Mutating a nanobody against a plant protein phosphatase

The surface covered by this binder belongs to a protein phosphatase from the asterids, a group of flowering plants. It takes in several beta strands bearing hydrophobic side chains, their neighboring loops, and helices that carry charged residues. The binder was a nanobody, a single antibody domain of 126 residues with three variable loops, CDR1 to CDR3.

Target sequence: MVAGSLYLPKEDKLKPRGEDAHFICREENTIGVADGVGGWAKRGVDAGEYARDLMTYSIIALHNQPKGAVDPKMVLYQAYSNTKAKGSSTACIITLTANVLRAINVGDSGFKVIRGGKIVYQSPIQQSSFNCPYQLGNDIGHPNIAMDLEVAVEAGDIVVAGTDGLLDNMHGSEIEEVINRSMVEGEEDPQQLACSIANLALYNSFDKYTDTPYSLAARKAGHAHRGGKVDDITVIVAFIRKT

Starting nanobody: DVQLVESGGGLVQAGGSLRLSCAASGFTSDYDQLYWGRQAPGKGREWVSGIQELAGATAYASSVKGRFTISRDNAKNTLYLQMNNLKPEDTALYYCVKVVRILDPDGKIDEEVDYWGQGTQVTVSS

Predicted structure:
């Protein structure tokens, strides 16, 4: 798969790198995202450090896997075992083997598969309550709470992965529209598509009136919230190519 | 309207098996997601297993993978969960959920709407 990404950290002078982390490993057809859980800031803990270390150790664990035989559950398990920073985060690690995406997911990060301009798959979201994702950390969670996902894919499929900064601020129809416009214009660069999606998510995050996935979920949970949610935004776009 | 009715719960000893069923009615689209959740007394909801047939996708919580098998019979519009090697920690109210993607009339804002069954109780004795 061929991938590009954009990370737009939330403006915060105390956490200038934000609390998301991600990687693209083209050699092993593997991508990953992590979203540091923000509640730790009240305890003086930078959850972004946990997320960054988890992704760093995921890359290390990934390179220890047999070539062409990546198991994302084993990658996450090894990364979790080696990550010693205080804090917690979500995790989503996705690998392509032949015509199957295999993924391990903890929390409310995730991905969608687009085929012929339509979403044909959406990863499930793990939350204990509204805006309270399942998470991994030294004092909380364990990789055995993760969802093991397998998804059949075809050449020409587009994978859009991200943290909740993407998923809370972009309706599926908006993601489809950006992809369909890109296809009409002949754009074949996953980096440019990731930039387009991330910037629209950013624009929506500052909107105070138009419903987003976040505002709809908040209303269902009994919270008065309109518009988007300002957050760290991580977007990875991967094209599934013919081998 | 979408309606979901679970059945097949009961009392079973550890190591035993049960097969849950979820009969679905109402409108259907090619992009529907169907999944099983569970809730133990005094605990939050836990996602268990899901299926999205159009994508050829099944998914399992890591705690049940290898023990539980999800399947769907489209002719009967019924979702199944075969549960083997049951453990006391599997004790919960099991419910099925259908997630439907609905577009507003202009097709600009879409919403995922969850339809919930009432659940079937599974109790695993030690």
């Amino acid at each position: 798969m061929v991938a590009g990404s954009l990370y737009l950290p939330k403006e915060d002078k105390l956490k200038p790198r934000g609390e998301d982390a991600h990687f693209i490993c083209r050699e092993e057809n593997t991508i990953g995202v992590a979203d540091g859980v923000g509640g730790w800031a009240k305890r003086g803990v930078d959850a972004g450090e946990y997320a960054r270390d988890l992704m760093t150790y995921s890359i290390i664990a990934l390179h220890n896997q047999p070539k062409g035989a990546v198991d994302p559950k084993m990658v996450l398990y090894q990364a979790y075992s080696n990550t010693k920073a205080k804090g917690s985060s979500t995790a989503c690690i996705i690998t392509l083997t032949a015509n199957v995406l295999r993924a391990i997911n903890v929390g409310d990060s995730g991905f969608k598969v687009i085929r012929g301009g339509k979403i044909v798959y959406q990863s499930p979201i793990q939350q204990s309550s509204f805006n309270c994702p399942y998470q991994l950390g030294n004092d909380i969670g364990h990789p055995n709470i993760a969802m093991d996902l397998e998804v059949a894919v075809e050449a020409g499929d587009i994978v859009v992965a991200g943290t909740d900064g993407l998923l809370d601020n972009m309706h599926g129809s908006e993601i489809e529209e950006v992809i369909n416009r890109s296809m009409v214009e002949g754009e074949e660069d996953p980096q440019q598509l990731a930039c387009s999606i991330a910037n629209l998510a950013l624009y929506n995050s500052f909107d105070k009136y138009t419903d987003t996935p976040y505002s709809l979920a908040a209303r269902k949970a009994g919270h008065a919230h309109r518009g988007g949610k300002v957050d760290d935004i991580t977007v990875i776009v991967a094209f599934i190519r013919k081998t | 309207d979408v309606q979901l009715v679970e059945s097949g719960g009961g009392l079973v000893q550890a190591g035993g098996s049960l097969r849950l069923s979820c009969a679905a009615s109402g409108f259907t689209s090619d992009y529907d997601q169907l999944y099983w959740g569970r809730q133990a007394p005094g605990k939050g909801r836990e996602w268990v297993s899901g299926i999205q047939e159009l994508a050829g996708a099944t998914a399992y919580a890591s705690s049940v993978k290898g023990r539980f098998t999800i399947s769907r019979d489209n002719a009967k519009n019924t979702l199944y969960l075969q549960m083997n090697n049951l453990k006391p920690e599997d004790t919960a109210l099991y419910y099925c959920v259908k997630v439907v993607r609905i577009l507003d009339p202009d097709g600009k804002i879409d919403e995922e709407v969850d339809y919930w069954g009432q659940g079937t109780q599974v109790t695993v004795s030690s």

Residues are numbered sequentially along each chain, without an antibody numbering scheme. All structures and binding effects were computed by a model, and none was measured.

In the starting complex, the nanobody's CDR2 and adjacent framework lay along the target's strands around V120, Y121 and D148 to A152. CDR3 reached the target's H171, G172, S173 and E176, as well as L216 and K220. Each variant carried one mutation in the nanobody and was compared with the parent sequence, meaning the best design up to that point.

1. When K108→H was made in CDR3, predicted binding to the target went down. The lysine's backbone had formed a hydrogen bond to target S173. Histidine could in principle make the same bond, but the model could not place the variant reliably, so the contacts did not explain the loss. The parent sequence kept K108.

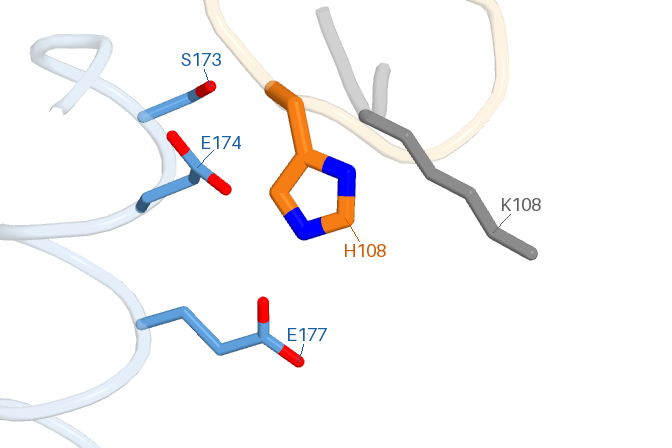
K108→H overlaid on the parent's pose near target S173, E174 and E177, with the old side chain gray, the new one orange and target residues blue. Each close-up shows one of several predicted models, with close polar atoms joined by dashes; only those that persist from model to model count as bonds in the text.

2. Introducing A55→L in CDR2 gave an improvement in predicted binding. Alanine had rested against target Y121 and shared a backbone hydrogen bond with target A152, whereas leucine leaned on target V120. Nearby, the binder's Q52 gained a hydrogen bond to the backbone of V120, and its T58 lost one to target E150. A larger nonpolar side chain probably covered this hydrophobic patch better. The variant became the parent sequence.

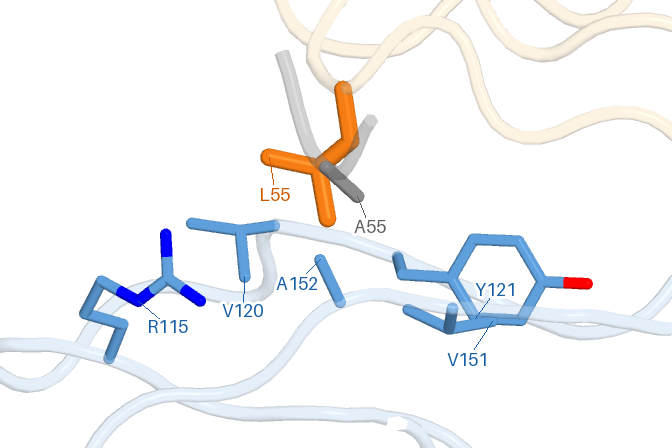
A55→L beside target V120, Y121, V151 and A152.

3. I'd call A57→Y, also in CDR2, a heavy loser for predicted binding. The alanine had sat directly against target Y121, and with tyrosine there the model found no dependable arrangement of the complex. A likely reading is that a space suited to a methyl group could not take an aromatic ring. A57 stayed.

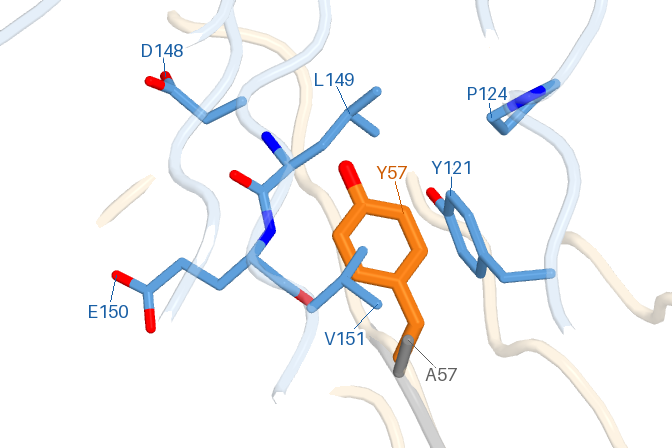
A57→Y overlaid on the parent's pose among target Y121, P124, L149 and V151.

4. With L55→Q, the binder was predicted to underperform the parent sequence by a wide margin. Leucine had made a nonpolar contact with target V120, while the glutamine variant had no trustworthy pose. Glutamine is of similar size but ends in a polar amide, which is costly to bury without hydrogen-bond partners and may have suited this patch poorly. Leucine was retained.

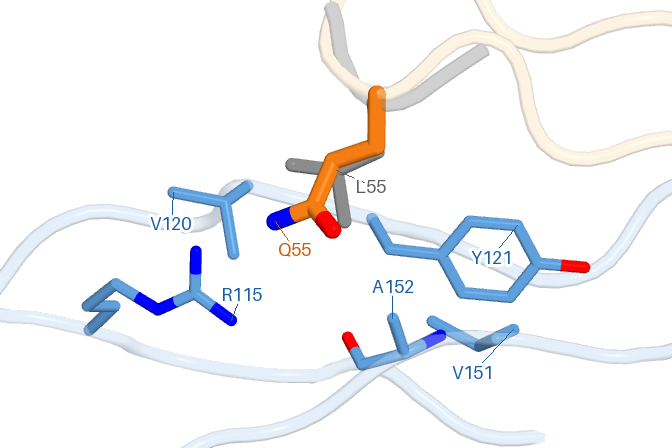
L55→Q overlaid on the parent's pose next to target V120, Y121 and V151.

5. T58→L, applied to CDR2, yielded a binder predicted to be tighter. Both threonine and leucine only grazed target D148, L149 and E150, and the binder's neighboring A59 lost its contact with L149. Nothing in these contacts accounted for the gain. L58 joined L55 in the parent sequence.

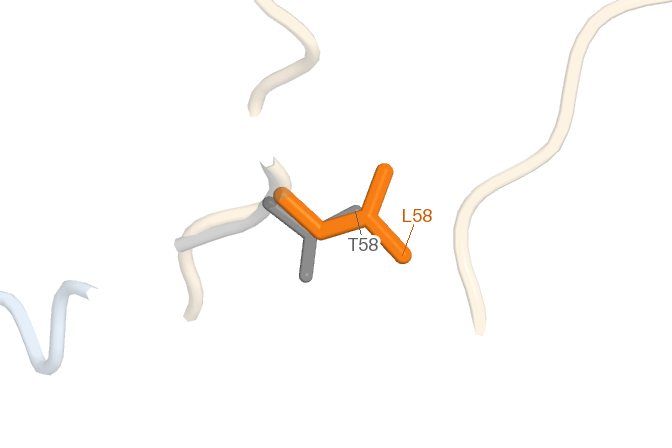
T58→L, with no target residue near enough to be drawn.

6. When L55→M was made, modelled binding went down. Methionine kept leucine's contact with target V120 and also reached target Y121 and V151, while the binder's Q52 picked up a hydrogen bond to the backbone of target Q122. Touching more residues was therefore no guarantee of a better prediction. Leucine's branched, less flexible side chain may simply have fitted better, and it remained in place.

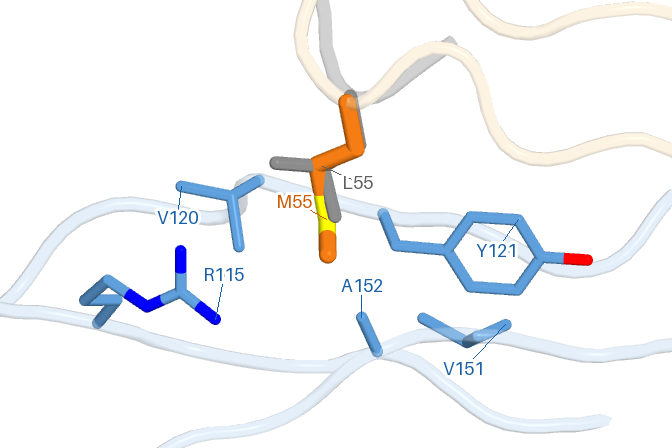
L55→M alongside target V120, Y121 and V151.

7. Introducing D110→A in CDR3 brought a steep decline in predicted binding. Aspartate had lain against target H171, bonding to it through the main chain, and its side chain had accepted hydrogen bonds from the backbone of target G172 and S173. Those residues begin a helix, where exposed NH groups make good partners for a carboxylate. Alanine cannot cap a helix this way, which may be why the variant could not be positioned with confidence. D110 was kept.

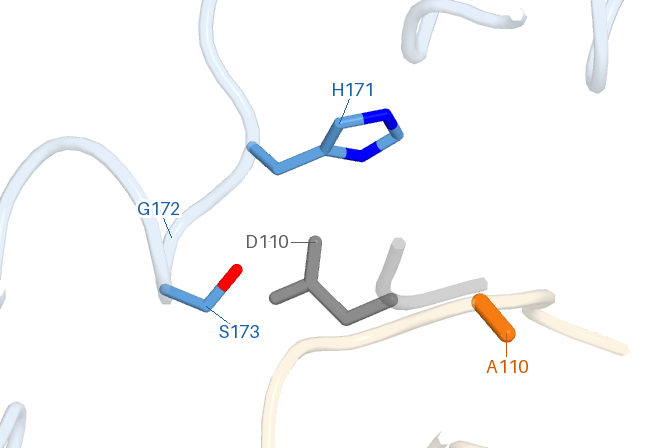
D110→A overlaid on the parent's pose at target H171, G172 and S173.

8. I'd call L103→R, in CDR3, a winner for predicted binding. Leucine had only brushed target S173. Arginine settled against that serine and formed a salt bridge with target E176, although it also came near the like charge of target K118. The new ion pair apparently outweighed any repulsion, and R103 was carried forward with L55 and L58.

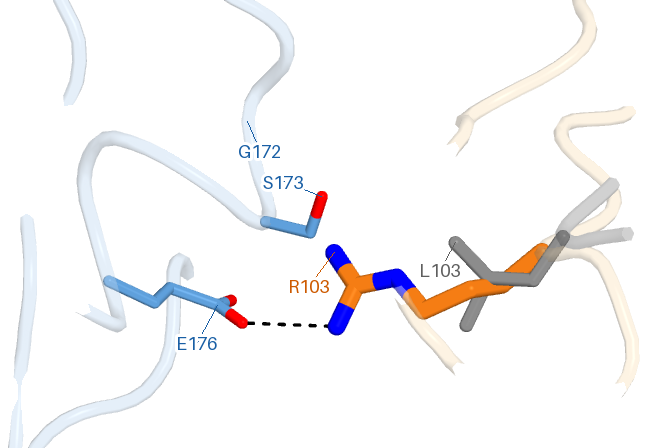
L103→R near target G172, S173 and E176.

9. Assessed next, R103→Y was predicted to underperform the parent sequence. Tyrosine held no lasting contact with the target, so both the packing on S173 and the salt bridge to E176 disappeared. Elsewhere, the binder's R101 gained a hydrogen bond to target Q122, and its E111 engaged target L216 and K220, but these evidently did not compensate. The result suggested that charge mattered more than bulk at position 103, and arginine stayed.

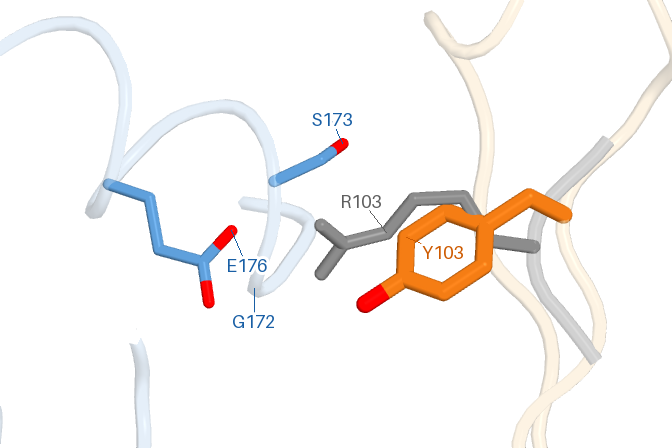
R103→Y close to target G172, S173 and E176.

10. D110→H, applied to the same parent sequence, yielded a binder predicted to be far looser. The aspartate had again been hydrogen bonded to the backbone of target G172 and S173, and the histidine variant gave no reliable complex. With both a smaller nonpolar residue and a larger polar one faring badly, the compact carboxylate seemed to be what this site needed. D110 remained.

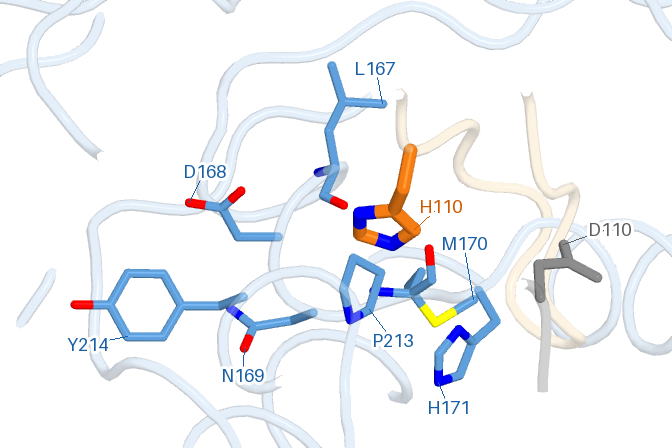
D110→H overlaid on the parent's pose near target D168, N169, H171 and Y214.

11. When Q52→M was made in CDR2, predicted binding fell sharply. Glutamine had done two jobs, packing against target Y121 and hydrogen bonding to the backbone of target V120. Methionine kept the first and added a contact with target P124, while the binder's D110 gained one with target H171. Lacking an amide, however, methionine could not donate the hydrogen bond, a plausible cause of the drop. Q52 was retained.

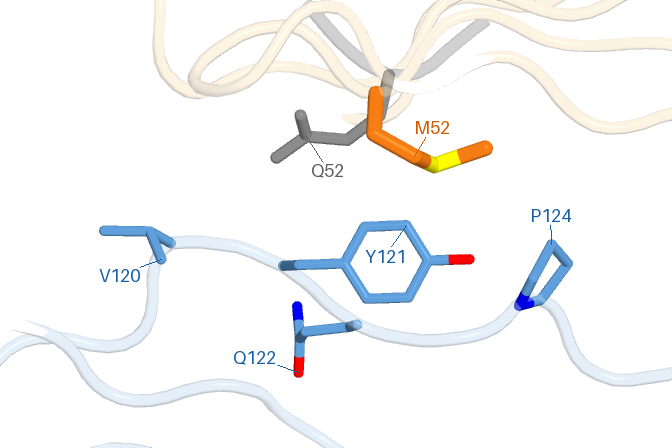
Q52→M among target V120, Y121, Q122 and P124.

12. Introducing T28→D in CDR1 gave an improvement in computed binding. Neither residue stayed in touch with the target, so any effect was presumably indirect, perhaps through the shape of the loop. Further along CDR1, Y31 now rested on target V120, Q33 on target Y121 and Y35 on target P124. In exchange, the binder's R45 and E112 lost backbone hydrogen bonds to target Y134 and K220, and its R103 left target S173. D28 entered the parent sequence.

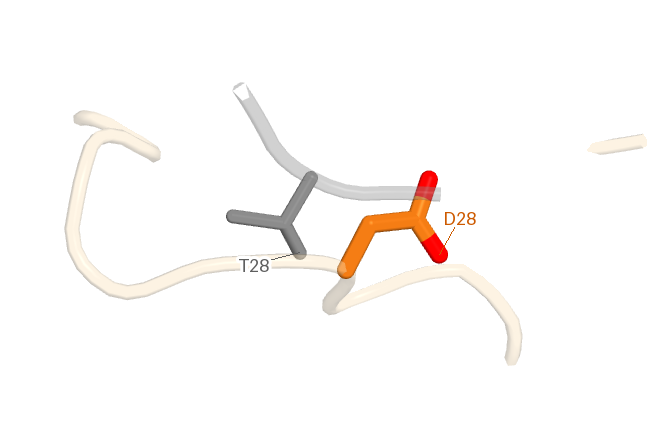
T28→D with the earlier binder overlaid on the new pose and no target residue close enough to show.

13. I'd call Q52→W a heavy loser for predicted binding. Tryptophan lay against target Y121 and Q122 and hydrogen bonded to the backbone of Q122, whereas glutamine had bonded to that of target V120. CDR3 gained some contacts, but the binder's Y31 and Q33 lost their hold on this strand. The large ring may have displaced CDR1, and like methionine it gave up the bond to V120. Glutamine stayed.

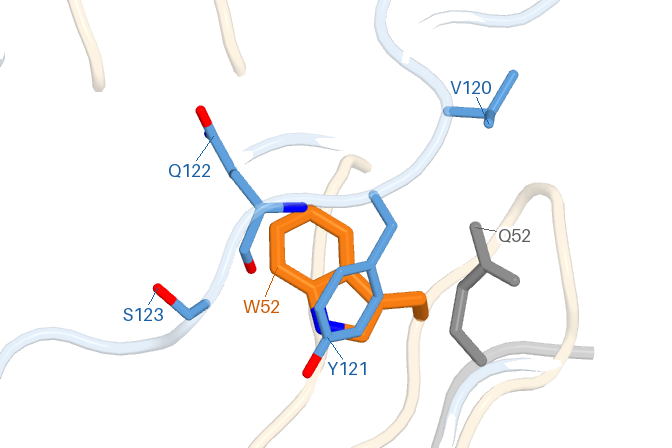
Q52→W beside target V120, Y121, Q122 and S123.

14. With R101→E in CDR3, the binder was predicted to perform about like the parent sequence. Arginine had packed against target I119 and formed a salt bridge with target E176, while glutamate only skimmed target Q122 and G172. Other CDR3 contacts were reshuffled, with R103, for example, returning to target S173. That a charge reversal changed so little suggested the salt bridge from position 101 was dispensable, possibly because R103 also served E176. The parent sequence kept R101.

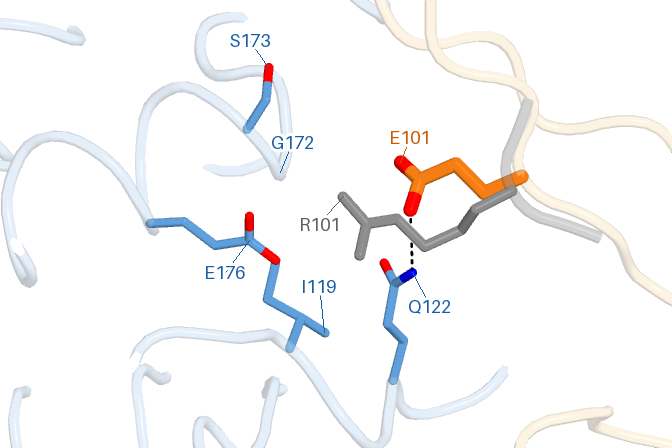
R101→E near target I119, Q122, G172 and E176.

15. R103→K yielded a binder predicted to be roughly equivalent to the parent sequence. Lysine preserved the salt bridge to target E176, and the binder's R101 added a contact with target G172. Set beside the poorer results for leucine and tyrosine, this pointed to a long, positively charged side chain as the useful feature here. With no gain, arginine was left in place.

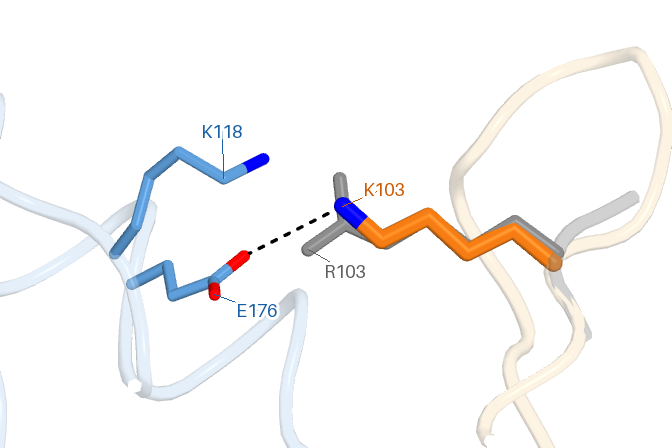
R103→K with target K118 and E176.

16. When R101→K was made, predicted binding dropped steeply. Lysine gave up arginine's contacts with target I119 and E176 and hydrogen bonded to target Q122, which put it near the positive charge of the target's K112. The binder's Q33, Y35 and W47 also lost contacts, though R45, R103 and E112 regained some. Since glutamate had been tolerated without the salt bridge, charge repulsion and the disturbed neighbors were likelier causes than the missing ion pair. R101 was kept.

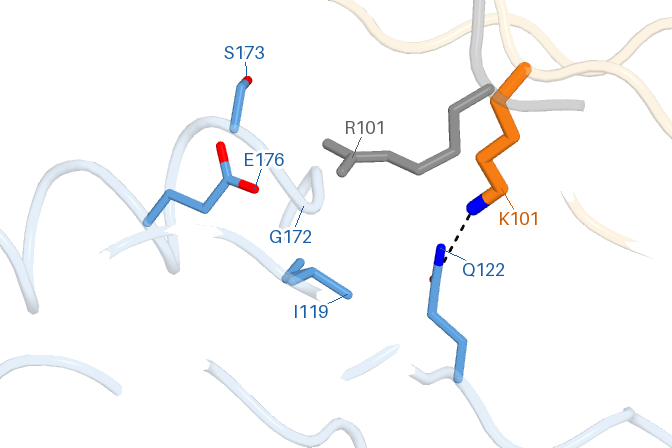
R101→K among target I119, Q122, G172 and E176.

The best design overall carried T28→D/A55→L/T58→L/L103→R. It was predicted to bind far better than the starting nanobody, and its interface was modelled with confidence.

Final nanobody: DVQLVESGGGLVQAGGSLRLSCAASGFDSDYDQLYWGRQAPGKGREWVSGIQELLGALAYASSVKGRFTISRDNAKNTLYLQMNNLKPEDTALYYCVKVVRIRDPDGKIDEEVDYWGQGTQVTVSS

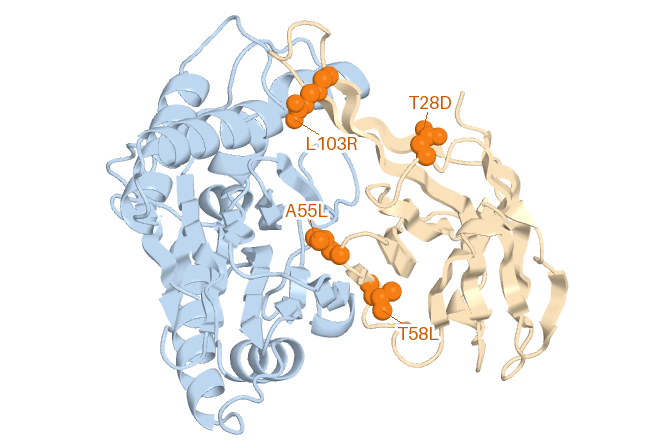
The whole final complex, with the target pale blue, the nanobody pale orange and the side chains that differ from the start as orange spheres.

On the target's strands, the predictions favor close-fitting nonpolar contact around V120, Y121 and V151. Leucine was the best residue tried at binder position 55, and in the final model it touched all three, as well as target V113. Position 57 appears to need a small side chain, and position 52 a glutamine able to reach the strand's backbone. Main-chain hydrogen bonds from binder positions 55, 58 and 60 to target A152, E150 and D148 complete this side of the interface, alongside the CDR1 contacts.

At the helix beginning with target G172 and S173, the predictions favor aspartate at binder position 110 and arginine or lysine at 103 to pair with target E176. They also prefer D28 and L58, although neither side chain explains its benefit through direct contact. They argue against bulky rings at 52 or 57, a polar amide at 55, loss of the carboxylate at 110 and histidine at 108. Seemingly conservative swaps also deserve caution, particularly methionine at 52 or 55 and lysine at 101.